Shaping a nanobody interface against a Bacillota HMA domain

The target is an HMA (heavy-metal-associated) domain-containing protein from Bacillota, and the sequence used here may be just one domain of it.

Target sequence: MKKVIVVAGMDNMPMGSAVLRILQGVSGVDKVKLKLEEESVVVEYGRGAITEDELCDAINEEGFEVVDIFDEG

Starting binder, a 119-residue nanobody (VHH): DVQLVESGGGLVQAGGSLRLSCAASGFTFRSYALYWGRQAPGKGREWVSGIIHDDDFTAYASSVKGRFTISRDNAKNTLYLQMNNLKPEDTALYYCARENPTPPLLPYWGQGTQVTVSS

The site is mostly helical, with contributions from a strand and nearby loops. The target offers nonpolar surface at M13, P14, L20 and L34, along with the hydroxyl of S17 and the positive charge of R21. Numbering runs sequentially along each chain and follows no antibody scheme.

At the start, binder Y35 and W47 cover target M13 and P14, and Y35 hydrogen-bonds to target S17. Target R21 forms a salt bridge with binder E99 and a hydrogen bond with the backbone of binder S31. All structures and binding changes here are a model's predictions for each variant, not measurements. Each step makes one or two replacements in the template, meaning the best design so far.

Step 1. I52L in CDR2 gives a predicted gain. The isoleucine lies against target L20 and R21, whereas the leucine settles on target M13 and L34, and binder F57 also picks up target L34. The two side chains are equal in size, so the benefit probably comes from shape: branching farther from the backbone may suit this nonpolar patch better.

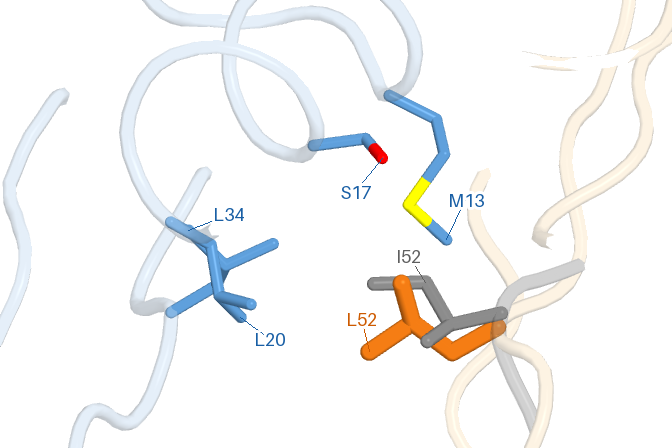
I52L beside target M13, S17, L20 and L34, with the old side chain in gray, the new one in orange and target residues in blue. Dashes in these pictures mark polar contacts in a single prediction; the text follows the consensus of the predictions, so the two can differ.

Step 2. A59V, also in CDR2, is predicted to diminish binding. In the template, which now carries L52, the alanine only grazes target M13 and L36. With valine, the binder has no reliable placement on the target. Two extra methyl groups may crowd this spot, though there are no new contacts to check that against.

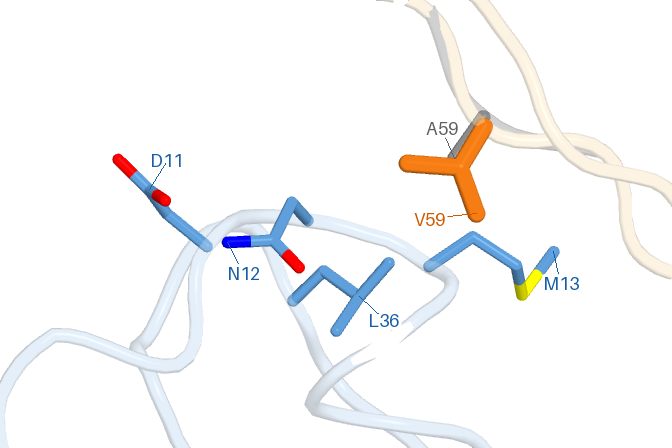
A59V with target D11, N12, M13 and L36.

Step 3. L105G in CDR3 brings a predicted loss. The template's leucine rests on target I22 and F64, and the glycine variant cannot be positioned with confidence. Glycine removes the side chain covering those hydrophobic residues and makes the loop more flexible, either of which could account for the result. Leucine stays.

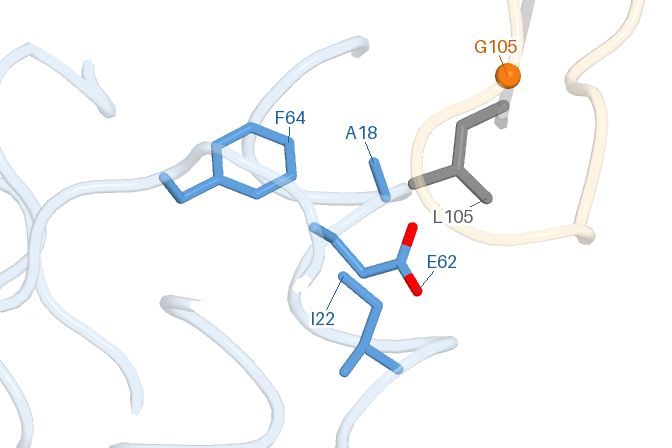
L105G near target A18, I22, E62 and F64.

Step 4. For P107H in CDR3, the predicted loss is large. This proline makes no consistent target contact in the template, and the histidine variant has no dependable pose, so contacts do not explain the outcome. One possibility is that the proline ring helps hold the loop in shape.

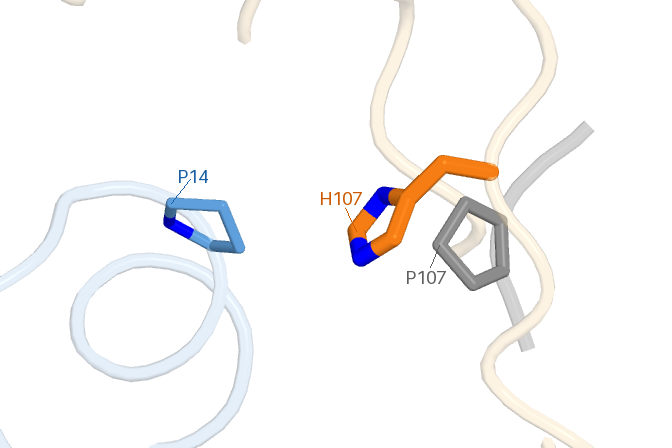
P107H shown with target P14.

Step 5. Together, I51L and L52F in CDR2 leave predicted binding about the same. Position 51 gives up a marginal contact with target M13. F52 keeps target M13 and L34 and adds S17 and L20, but binder Y35 loses target P14 and binder F57 loses target M13. The pair seems to redistribute packing without improving it, and neither replacement enters the template.

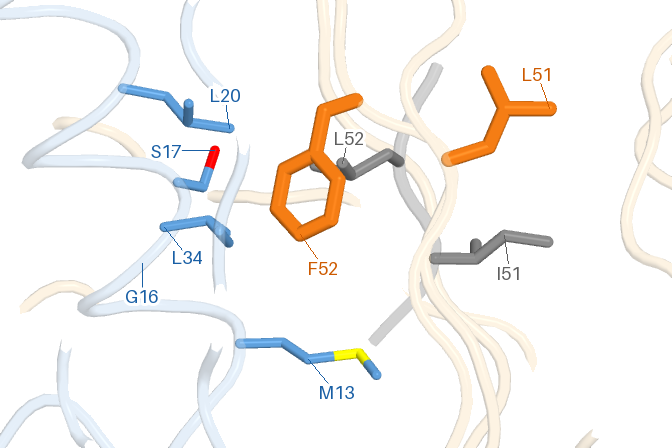
I51L and L52F with target M13, G16, S17, L20 and L34.

Step 6. L34M, in the binder's CDR1, comes out as a predicted loss. This leucine has no stable contact with the target, and with methionine the binding pose is uncertain. The position usually points into a nanobody's core, so the effect may be indirect, perhaps through the seating of its neighbour Y35.

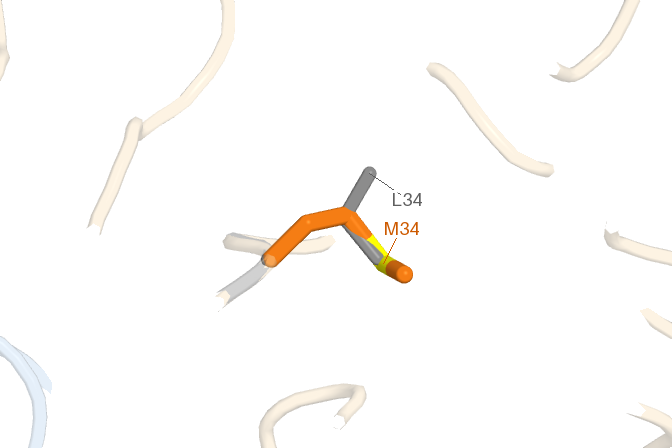
Binder replacement L34M, with no target residue close enough to draw.

Step 7. E99W in CDR3 is predicted to diminish binding sharply. The glutamate hydrogen-bonds to target S17 and lies against target R21, with which it forms a salt bridge. The tryptophan variant yields no convincing complex. Replacing the arginine's negative partner with a bulky neutral ring probably spoils both charge pairing and fit, and E99 is retained.

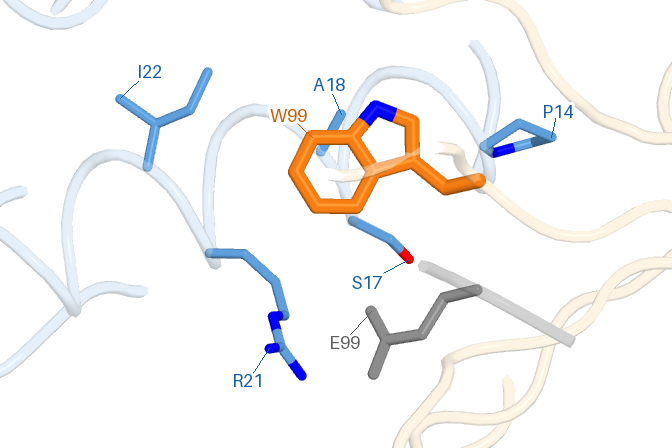
E99W among target P14, S17, A18, R21 and I22.

Step 8. With I51N in CDR2, the result is a predicted loss. Isoleucine only brushes target M13, and asparagine leaves the binder without a clear pose. Since leucine is tolerated here in step 5, alongside L52F, the position likely needs a hydrophobic side chain to support the nanobody's own structure.

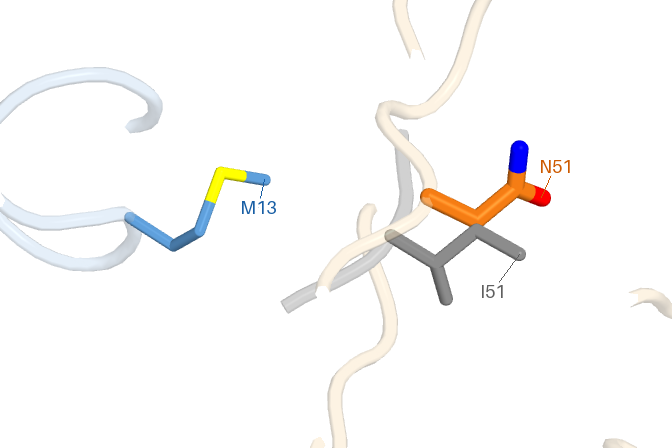
I51N next to target M13.

Step 9. Combining F29I in CDR1 with H53W in CDR2 produces a large predicted gain. Position 29 has no persistent target contact before or after. At 53, a histidine that hardly reaches target R21 becomes a tryptophan spread across target S17, L20 and R21, while binder L52 gains target L20. A broad indole suits both leucine and the long arginine side chain, so W53 is the more visible explanation, but neither replacement is tested alone. Both join the template.

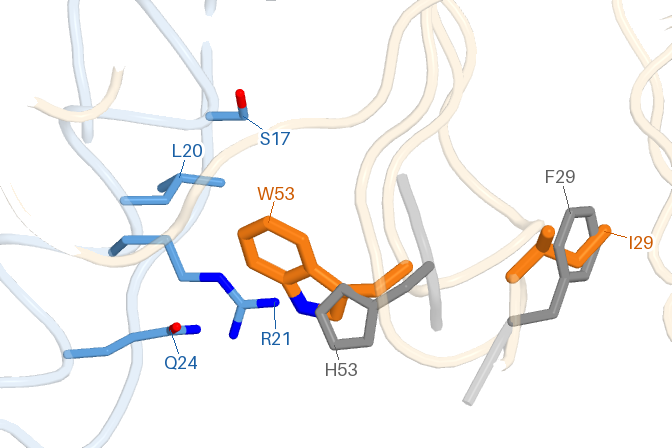
H53W and F29I, with target S17, L20, R21 and Q24.

Step 10. A33L in CDR1 leads to a large predicted loss. The alanine sits just within reach of target S17, and the leucine variant cannot be placed reliably. A light contact does not always mean spare room: the gap here may fit little more than a methyl group.

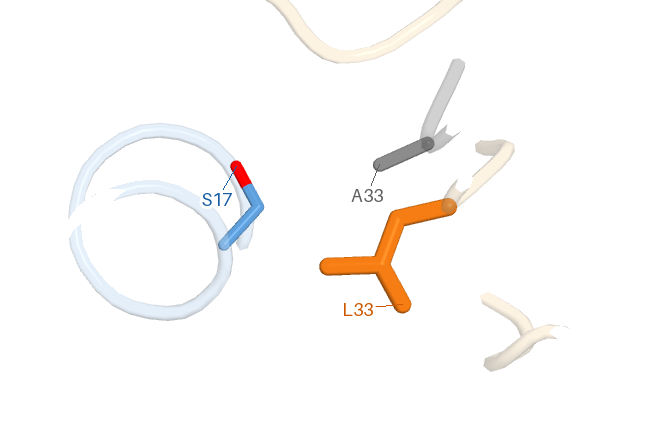
A33L beside target S17.

Step 11. P101V in CDR3 is predicted to diminish binding. Proline and valine both lean on target R21, so the contacts offer no explanation. Proline's restraint on the backbone may matter more than its surface, and the template keeps it.

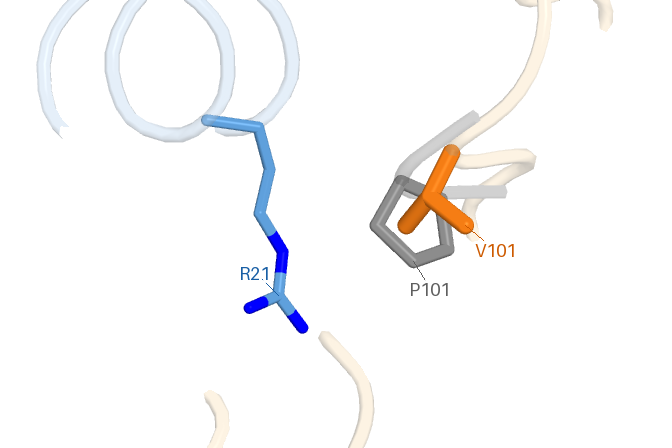
P101V alongside target R21.

Step 12. Pairing Y35L in CDR1 with G50N in CDR2 causes a large predicted loss. The tyrosine covers target M13 and P14 and hydrogen-bonds to S17, while the glycine skims M13. No trustworthy pose emerges for the double variant. Leucine cannot supply that hydrogen bond, and asparagine adds polar bulk near a methionine, but their effects cannot be separated.

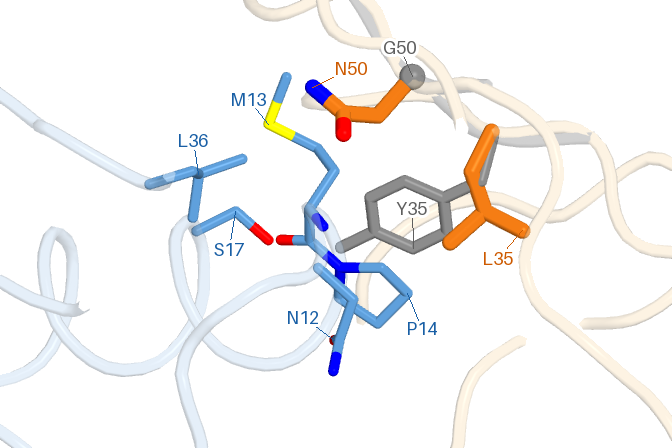
Y35L and G50N with target N12, M13, P14, S17 and L36.

Step 13. W53D in CDR2 gives a predicted loss. The aspartate forms a salt bridge with target R21 in place of tryptophan's packing across target S17, L20 and R21. Binder S31 also loses its backbone hydrogen bond to that arginine, and binder L52 leaves target L20. With binder E99 already supplying a countercharge, broad coverage appears more useful than a second acid.

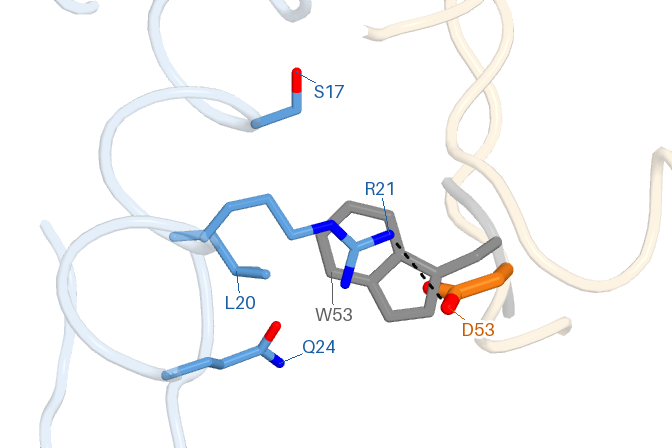
W53D near target S17, L20, R21 and Q24.

Step 14. A33H in CDR1 is predicted to diminish binding greatly. Histidine presses on target S17, which alanine only grazes, and binder Y35 gains packing there too. However, binder W53 loses target L20. The added ring may act as a wedge, disturbing a more valuable hydrophobic contact.

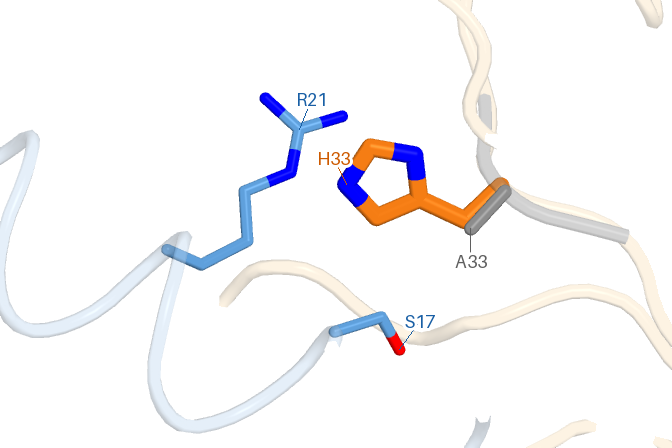
A33H with target S17 and R21.

Step 15. A33N, at the same position, results in a predicted loss. Asparagine turns alanine's light touch on target S17 into packing and a hydrogen bond, and binder E99 gains a hydrogen bond to that serine as well. Once again, binder W53 comes away from target L20. The new polar contacts apparently do not repay the cost of extra bulk, so A33 remains.

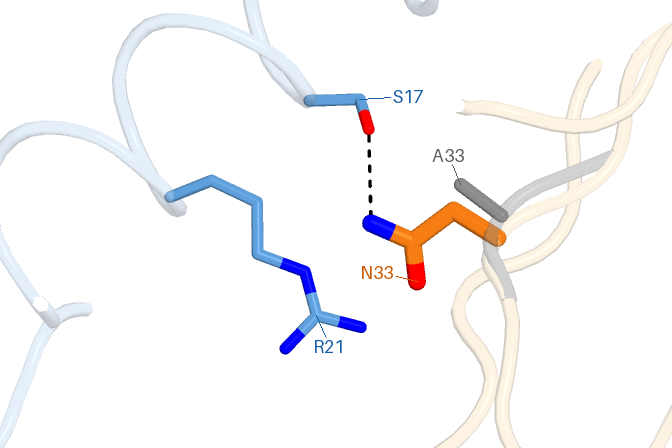
A33N with target S17 and R21.

Step 16. L105F in CDR3 is predicted to boost binding. In the current template, leucine contacts target A18, I22 and E62. Phenylalanine keeps these and reaches target F64, while binder E99 loses its packing on target R21 but retains the salt bridge. The aromatic ring probably covers this largely nonpolar patch more fully, consistent with the predicted loss for glycine in step 3. F105 is carried forward.

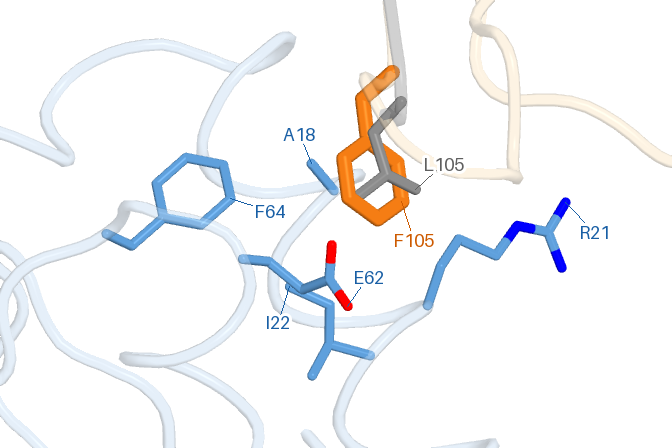
L105F among target A18, R21, I22, E62 and F64.

Step 17. A33L, now made on the template containing F105, shows a large predicted loss. Where alanine merely brushes target S17, leucine sits against both M13 and S17. Binder Y35 in turn loses its packing on that methionine and its hydrogen bond to that serine. Leucine seems to compete with the tyrosine, supporting the idea that space at 33 is tight.

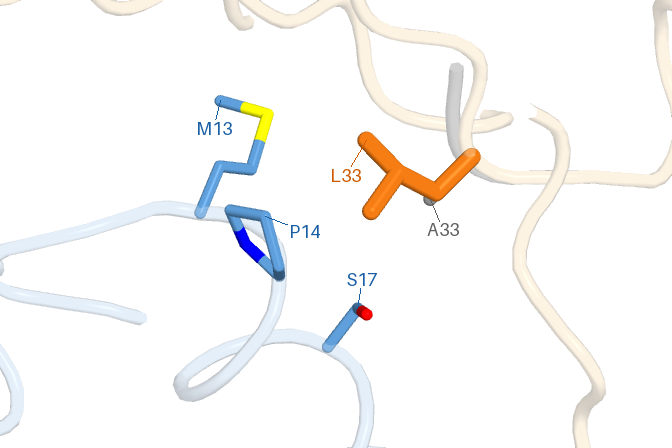
A33L near target M13, P14 and S17.

Step 18. P104L in CDR3 is predicted to diminish binding substantially. The proline has no regular target contact, while leucine reaches target E62. Binder P103 shifts from target E62 to I22, and binder F105 loses target A18 and I22. This rearrangement suggests that P104 serves to position its neighbours, and it stays.

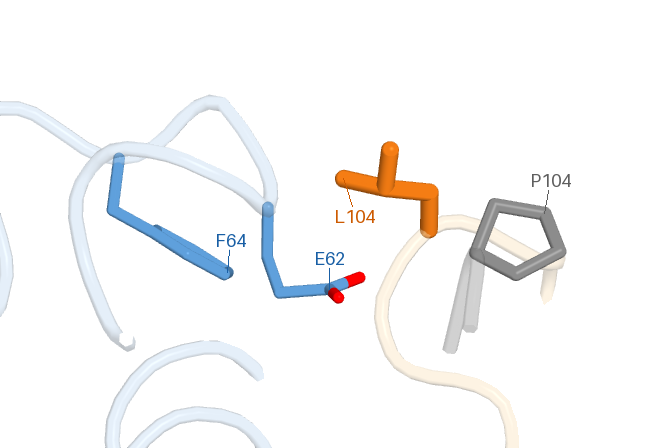
P104L with target E62 and F64.

The best design overall is the template from step 16, carrying F29I, I52L, H53W and L105F. It shows a large predicted gain over the start, with moderate confidence in the modelled interface.

Final sequence: DVQLVESGGGLVQAGGSLRLSCAASGFTIRSYALYWGRQAPGKGREWVSGILWDDDFTAYASSVKGRFTISRDNAKNTLYLQMNNLKPEDTALYYCARENPTPPFLPYWGQGTQVTVSS

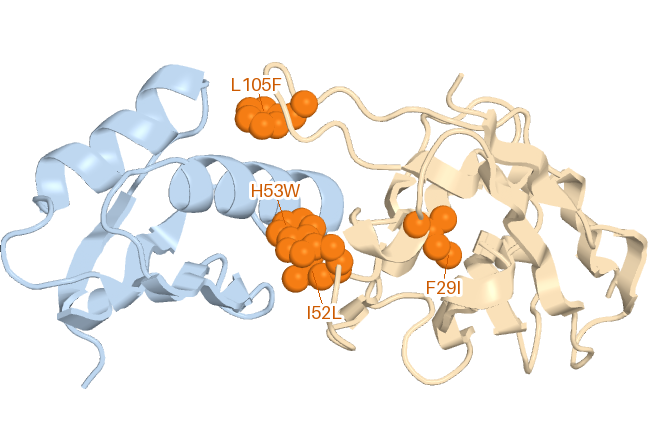
The whole final complex, with the target in pale blue, the binder in pale orange and side chains that differ from the start as orange spheres.

For this target, the predictions favor broad hydrophobic coverage around a few polar anchors. Binder Y35 and W47 cover target M13 and P14, and binder F57 spans target M13 and L34. Position 52 does better with leucine than isoleucine, and phenylalanine is comparable when paired with I51L. Large aromatics suit 53 and 105: tryptophan over target S17, L20 and R21, and phenylalanine over target A18, I22, E62 and F64. The polar contacts to preserve are from binder E99 and the S31 backbone to target R21, and from binder Y35 to target S17.

The predictions also favor keeping the binder's supporting residues: alanine at 33 and 59, leucine at 34, a hydrophobic side chain at 51, and proline at 101, 104 and 107. They argue against enlarging position 33, trading the ring at 53 for an acid, or replacing a loop proline just because it makes little contact. Above all, they disfavor new contacts that come at the expense of those made by binder Y35, W53 or F105.